# A nanobody against a bacterial winged helix protein

Our target was a bacterial protein containing a winged helix DNA-binding domain. The site was a helical surface and a neighbouring loop, approached by a nanobody.

The target sequence: MARELEQTARELQRLDQLLQHRARLGICVLLAGVDRMSFSRLKELLRLTDGNLGAQLRKLEDAGYLSVHKAFIERRPVSWYALTEQGTHALGVHLAGMEMLVKSVERGARGGDG

The starting nanobody: QVQLQESGGGLVQAGGSLRLSCAASGQTSDIIQMGWFRQAPGKEREFVALISIKTGSAYYADSVQGRFTISRDNAETTVYLQMNSLKPEDTAVYYCAARERGTRNTRDLYQYWGQGTQVTVSS

Folding the sequences together gives this model.
Amino acid sequence: MARELEQTARELQRLDQLLQHRARLGICVLLAGVDRMSFSRLKELLRLTDGNLGAQLRKLEDAGYLSVHKAFIERRPVSWYALTEQGTHALGVHLAGMEMLVKSVERGARGGDG
Amino acid sequence: QVQLQESGGGLVQAGGSLRLSCAASGQTSDIIQMGWFRQAPGKEREFVALISIKTGSAYYADSVQGRFTISRDNAETTVYLQMNSLKPEDTAVYYCAARERGTRNTRDLYQYWGQGTQVTVSS
Repeated sequence: MARELEQTARELQRLDQLLQHRARLGICVLLAGVDRMSFSRLKELLRLTDGNLGAQLRKLEDAGYLSVHKAFIERRPVSWYALTEQGTHALGVHLAGMEMLVKSVERGARGGDG
Repeated sequence: QVQLQESGGGLVQAGGSLRLSCAASGQTSDIIQMGWFRQAPGKEREFVALISIKTGSAYYADSVQGRFTISRDNAETTVYLQMNSLKPEDTAVYYCAARERGTRNTRDLYQYWGQGTQVTVSS
């Protein structure tokens, strides 16, 4: 019992506080499946306002999780976002932590504290 | 569709150096990042380093920062891990991994892995 609770507490420490925010996690998960994505596409998929999406992207960029490339398509500015190597690693650790927590709940429910 | 082959492992004295290589073959045009993980006996596999194939930008685990350098060969989809100032704690099997565009791998984010190469650092 006490050892299992201490293990669960250690698994909670694996979770990245920046990625606990639903929008920031969503941004990183979407970027994990591609080499880059535009601001407009992220907005469409996440259904966020320009201001909210922009604020979340800035936080991730400031932490080093994203890179941004600004370009023009047909004379319109376009911002492209990609996971950095740091962001890829951080997302992987965070997802592994979430999986471990799910397994911890399953062990508790199955065992009934045997 | 992609095969990864590591080489360059071996036995070395503490303080010494080794250089690992990982050659990717097959349909490599969609690989966007490659990197290294390691696993010591009885421990979980841990991250070592990751590099962007396109830009050469790299990221390192804290435990190897300043001692290890990851680099790539633009022409061959090959990455290298230069390991300097080796310590007995660096003893592990080192695995190459690659992240590919357009596929989803939820947990590891890496679709391809090599078989590993042993690095042993004696004191």

Numbering runs sequentially along each chain, without an antibody scheme. All structures and outcomes were computed, with effects inferred by comparing predicted interfaces, and nothing was measured.

At the outset, the binder's CDR1 and CDR2 gathered around target E85, while CDR3 reached the target's A32–D35 stretch. In the framework, binder E44 formed a salt bridge with target R14, and binder F47 rested against target H89. At each step, a script changed several binder residues in the incumbent, the best design so far.

## Around target E85

We began with Q33H/L50I/S57K/Y59S, and predicted affinity went sharply down. Binder Q33 and S57 had hydrogen-bonded to target E85, with L50 and Y59 packed alongside. The variant had no reliable pose, so its contacts were unknown, though serine could hardly have covered the surface that tyrosine did.

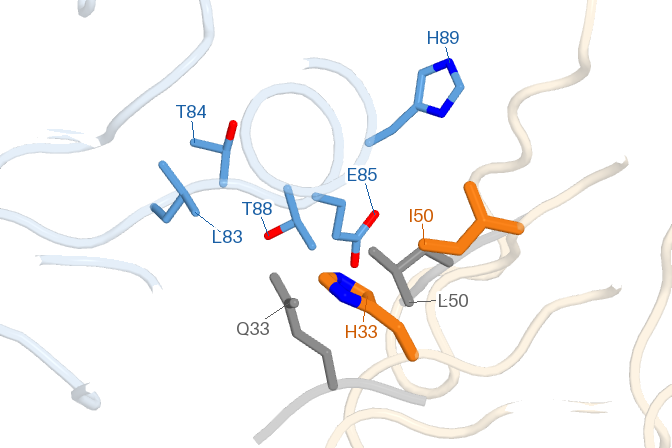
Q33H and L50I near target E85, T88 and H89, with old side chains gray, new ones orange and target residues blue. These views use one predicted model apiece and draw its polar contacts as dashes; only those that persist from model to model count as bonds in the text.

Relative to the incumbent, I32L/S52T/S57A was predicted to bind far worse. Binder I32 had leaned on target D35, while S52's backbone and S57 had hydrogen-bonded to target E85. These looked like mild substitutions, yet no dependable complex emerged, and the old contacts did not reveal why.

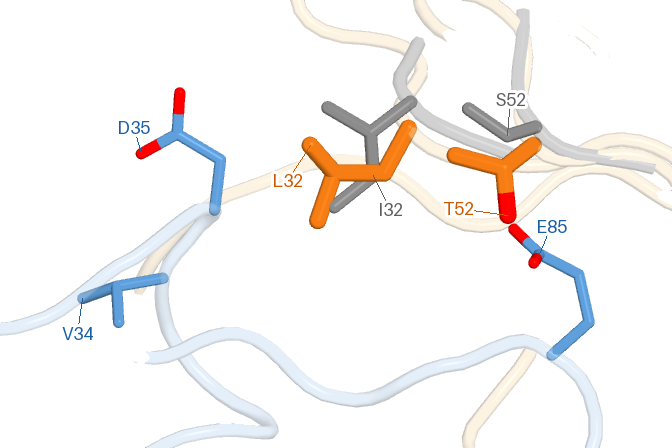
S52T and I32L, overlaid on the earlier pose, near target V34, D35 and E85.

If I had to sum up the prediction for Y59K/R101K/G102A, it would be much worse. Binder Y59 had lain across target E85, Q86 and H89, R101 had formed a salt bridge with target D35, and G102 had bonded backbone to backbone with target G33. The pose became uncertain even though position 101 stayed positive.

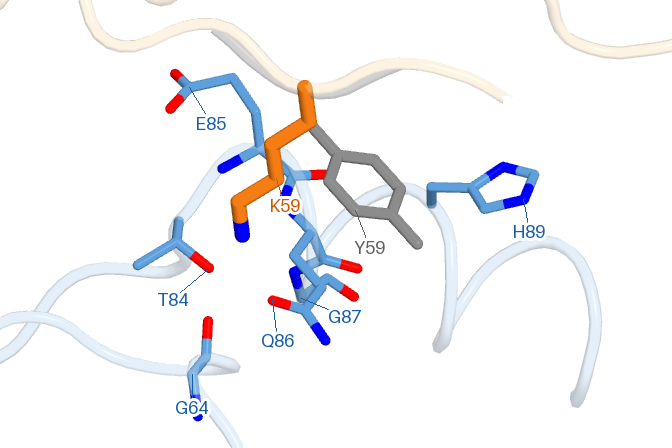
Y59K, overlaid on the earlier pose, near target E85, Q86 and H89.

Here was the takeaway for Q33Y/S52R/Y59H: modelled binding deteriorated badly. All of these binder positions had touched target E85. Arginine might seem a natural partner for glutamate, but no credible pose appeared, perhaps because larger residues at 33 and 52 crowded it. The starting design remained the incumbent.

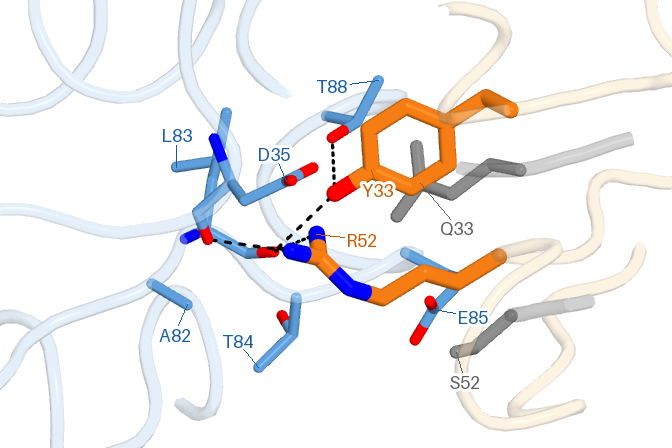
Q33Y and S52R near target D35, E85 and T88.

With D30S/Q33N/S52N/S57G, predicted affinity went up. Binder N33 kept a hydrogen bond to target E85 but gave up the one to T88. N52 hydrogen-bonded to E85 where serine had used its backbone, G57 only grazed it, and position 30 had no consistent contact before or after. Binder R99 lost its bond to target L31's backbone but gained packing on T88, and binder L109 picked up target G92.

Asparagine's short amide can donate a hydrogen bond to a carboxylate, which plausibly suited this spot, though no single change could take the credit. The whole set was carried forward.

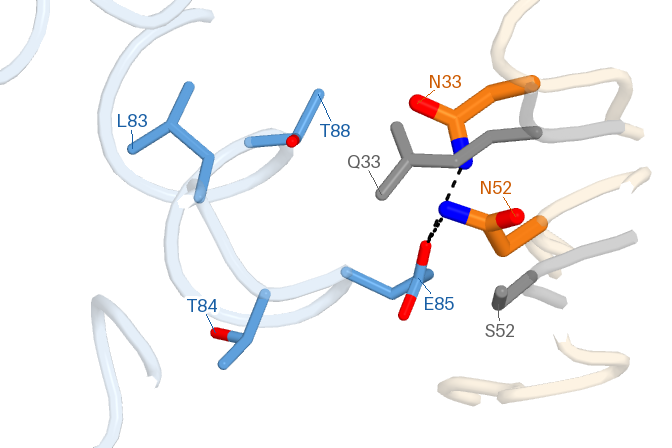
Q33N and S52N near target E85 and T88.

## CDR3 and the target loop

Against that new incumbent, I51L/Y59F/G102L was expected to bind better. Binder F59 covered target E85, Q86 and H89 as tyrosine had, suggesting the hydroxyl was dispensable, and position 51 remained marginal. Binder L102 moved the backbone hydrogen bond from target G33 to A32 and also packed against A32, while binder R101 gained contact with G33.

That added packing may have outweighed a new, potentially repulsive approach of binder D108 to target E99. This design became the incumbent.

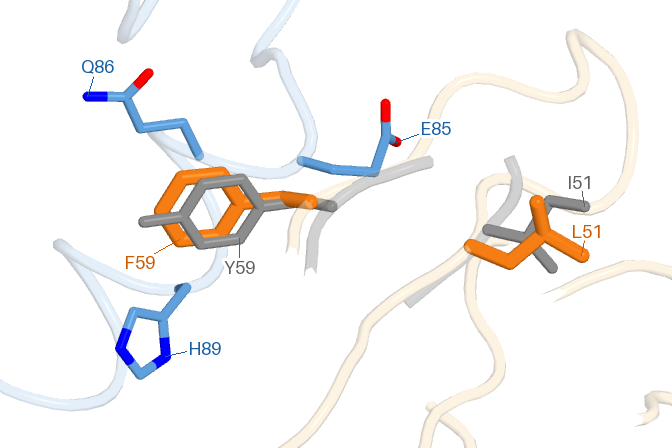
Y59F and I51L near target E85, Q86 and H89.

For A58N/R99N/L109Y, my short summary of the prediction would be far weaker. Binder A58 had been peripheral, but R99 had bonded to target A32's backbone and L109 had nestled against target T88 and G92. The pose was unresolved. Asparagine may have lacked the reach at 99, or tyrosine may have fitted poorly where leucine sat.

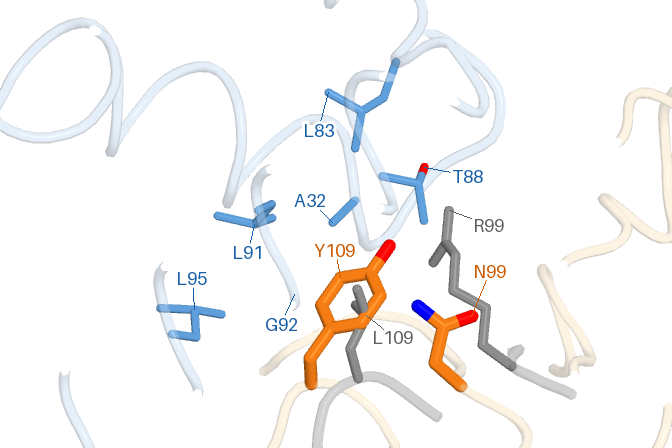
L109Y and R99N near target A32, T88 and G92.

The message from N52A/G57E/R99T/R101V was that computed binding fell steeply. These changes removed the binder's amide at 52 and the arginines that had reached target A32 and D35. They also put an acid near target E85, inviting repulsion. With no trustworthy pose, these explanations could not be separated.

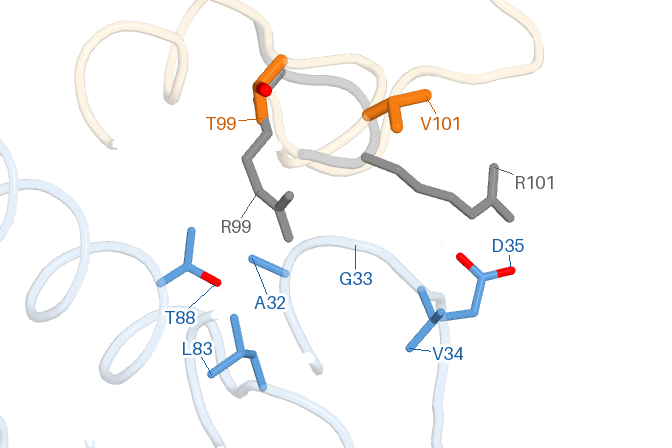
R101V and R99T, overlaid on the earlier pose, near target A32, D35 and T88.

Next came N33H/L50R/L102H/L109N, and expected affinity dropped a long way. The binder's leucines had packed against target E85, T88, A32 and G92, and N33 had bonded to E85. Polar or charged replacements are costly to bury, which might explain why the variant found no convincing placement.

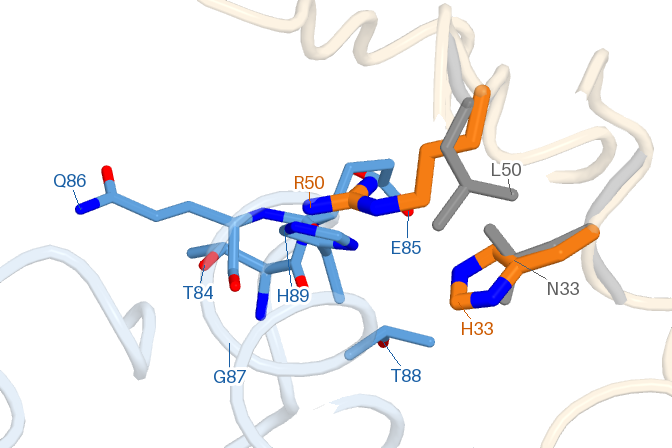
L50R and N33H, overlaid on the earlier pose, near target E85, T88 and H89.

Compared with the incumbent, L51I/L102G/R104F was predicted to bind worse, although it kept a pose. Binder F104 packed on target V29 and A32, where arginine had made no lasting contact, binder R107 gained packing on target E99, and D108's close approach to E99 disappeared. But G102 shifted its backbone bond back to target G33 and lost the packing on A32, and binder R101 stopped packing on G33.

Position 51 stayed marginal. My inference was that the new contacts did not repay the loss of leucine at 102, so the incumbent stayed.

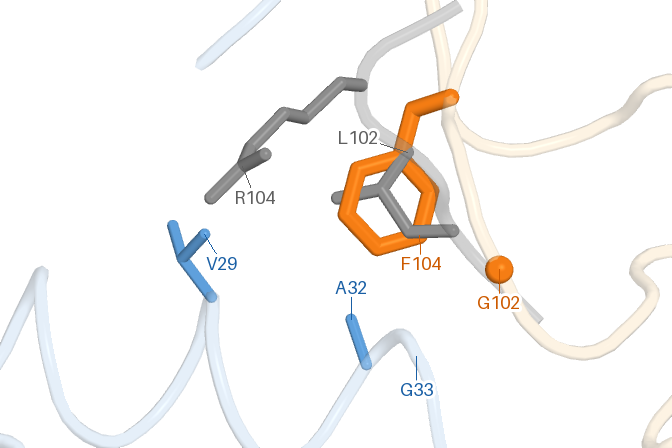
L102G and R104F near target V29, A32 and G33.

## The surface formed by target E85, Q86 and H89

Summed up briefly, L50H/F59K/R101P was much poorer in the prediction. Binder L50 and F59 had supplied nonpolar cover around target E85, T88 and H89. Proline at 101 could not replace the salt bridge to target D35 and would have constrained the loop. No firm pose remained to inspect.

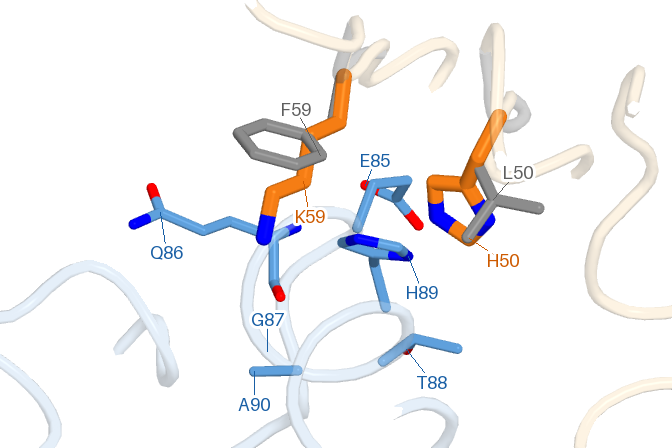
F59K and L50H, overlaid on the earlier pose, near target E85, T88 and H89.

The takeaway for L51I/N52T/F59Y was that predicted binding weakened. Binder T52 still bonded to and packed on target E85, Y59 touched the same residues as phenylalanine, and I51 lost only a glancing contact. However, the unchanged binder N33 lost its hydrogen bond to E85. That indirect loss may have mattered, a reminder to inspect the neighbours of any change. We kept the incumbent.

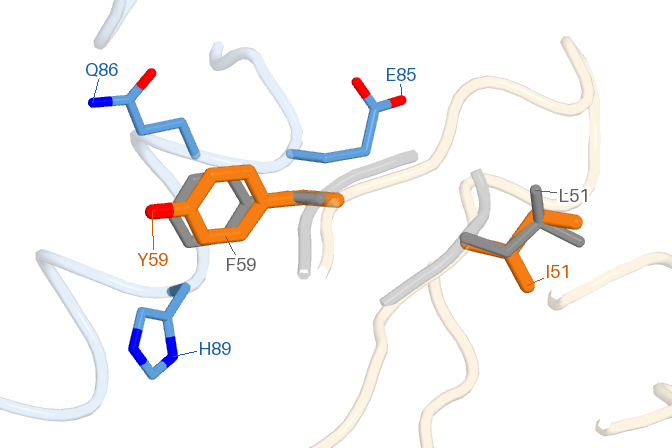
F59Y and L51I near target E85, Q86 and H89.

For N52T/L102G/R104W, computed affinity was heavily down. Binder N52 had engaged target E85, L102 had engaged target A32, and R104 had lacked a stable partner. T52 and G102 had each appeared in posed complexes, whereas this variant had no reliable pose. Either their combination or the bulky tryptophan could have been responsible.

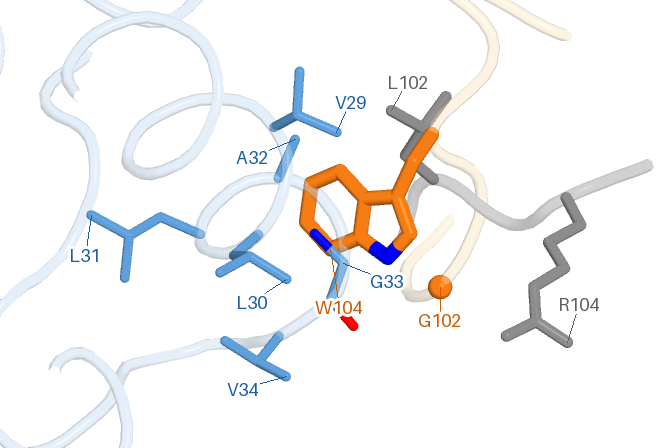
L102G and R104W, overlaid on the earlier pose, near target V29, A32 and G33.

Beside the incumbent, N33D/F59R/L102P was expected to bind far more weakly. Aspartate replaced a binder hydrogen-bond donor with a negative charge next to target E85. Arginine removed the ring against target H89, and proline, lacking a backbone NH, might have disturbed the bond to target A32. The placement was too uncertain to check.

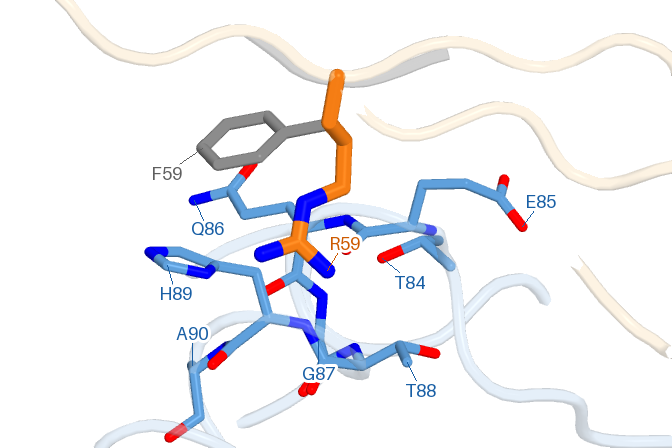
F59R, overlaid on the earlier pose, near target E85, Q86 and H89.

My verdict on the prediction for G57I/F59N/R101N would be substantially worse. The binder acquired bulk where glycine had skimmed target E85, lost its ring over target Q86 and H89, and lost the charge facing target D35. Any of these might have left it without a settled pose.

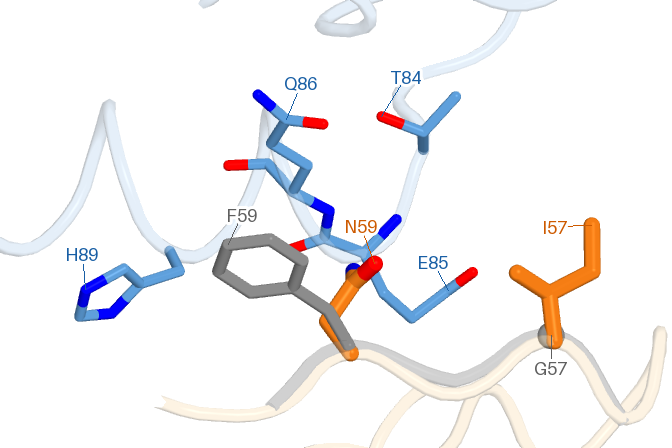
F59N and G57I, overlaid on the earlier pose, near target E85, Q86 and H89.

## Near target A32 and T88

Here was the upshot of R101Y/L102I/Y110F: modelled binding declined severely. Binder Y110 had merely brushed target T88 and H89, so the lost salt bridge to target D35 seemed a likelier cause. Isoleucine, branching closer to the backbone, might also have sat differently against target A32. No secure pose was available to decide.

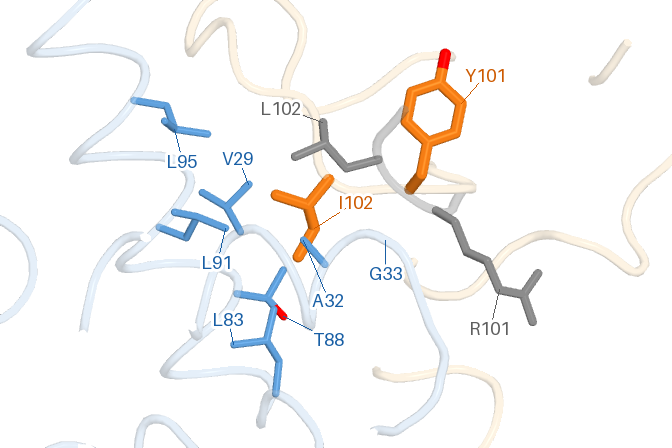
L102I and R101Y, overlaid on the earlier pose, near target A32, G33 and T88.

With N33D/L102M/Y110W, predicted affinity fell greatly, and the pose was indeterminate. Binder position 102, previously against target A32, stayed hydrophobic, while the lightly engaged 110 grew larger. Aspartate at 33 again threatened to repel target E85, though that change was never tested alone.

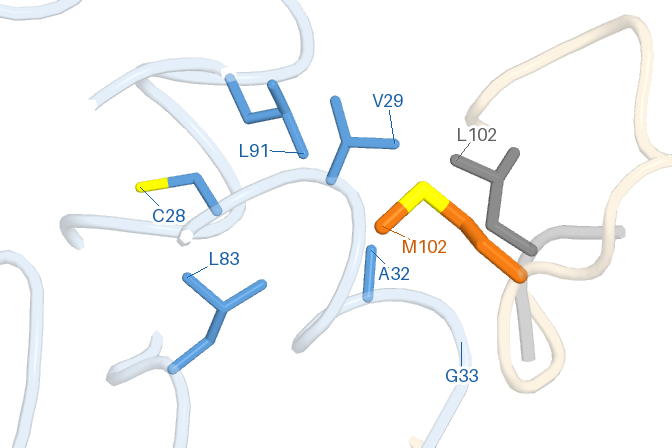
L102M, overlaid on the earlier pose, near target V29, A32 and G33.

## What this target wants

The best design overall combined D30S/Q33N/S52N/S57G with I51L/Y59F/G102L. It had a confidently modelled interface and was predicted to bind far better than the start.

Its sequence: QVQLQESGGGLVQAGGSLRLSCAASGQTSSIINMGWFRQAPGKEREFVALLNIKTGGAFYADSVQGRFTISRDNAETTVYLQMNSLKPEDTAVYYCAARERLTRNTRDLYQYWGQGTQVTVSS

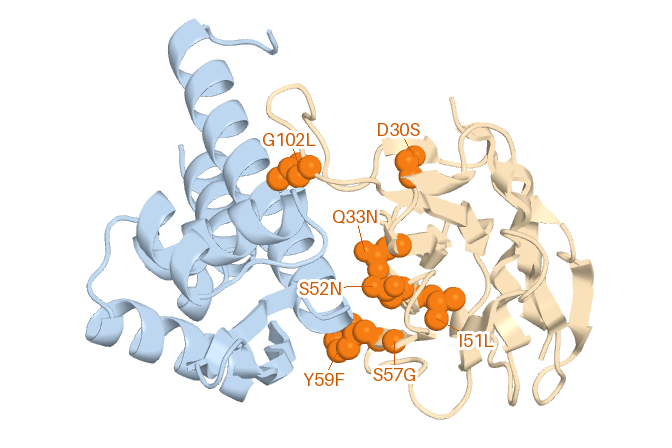
The final complex, with the target pale blue, the binder pale orange and side chains differing from the start as orange spheres.

Around target E85, the predictions favored short, neutral hydrogen-bond donors, asparagines at binder 33 and 52, with glycine at 57. They favored leucine at binder 50 and a phenyl ring at 59 against the target's E85–H89 surface, alongside framework F47. Binder E44 kept its salt bridge to target R14.

In the binder's CDR3, they favored arginine at 99 for target A32's backbone, arginine at 101 for target D35, leucine at 102 against A32, and leucine at 109 against target T88 and G92.

The predictions argued against acids or bulky additions beside target E85, polar replacements for those leucines or the ring, and giving up either of those arginines. Because every step bundled changes, these preferences were inferences about combinations, and whether any design really binds remained unknown.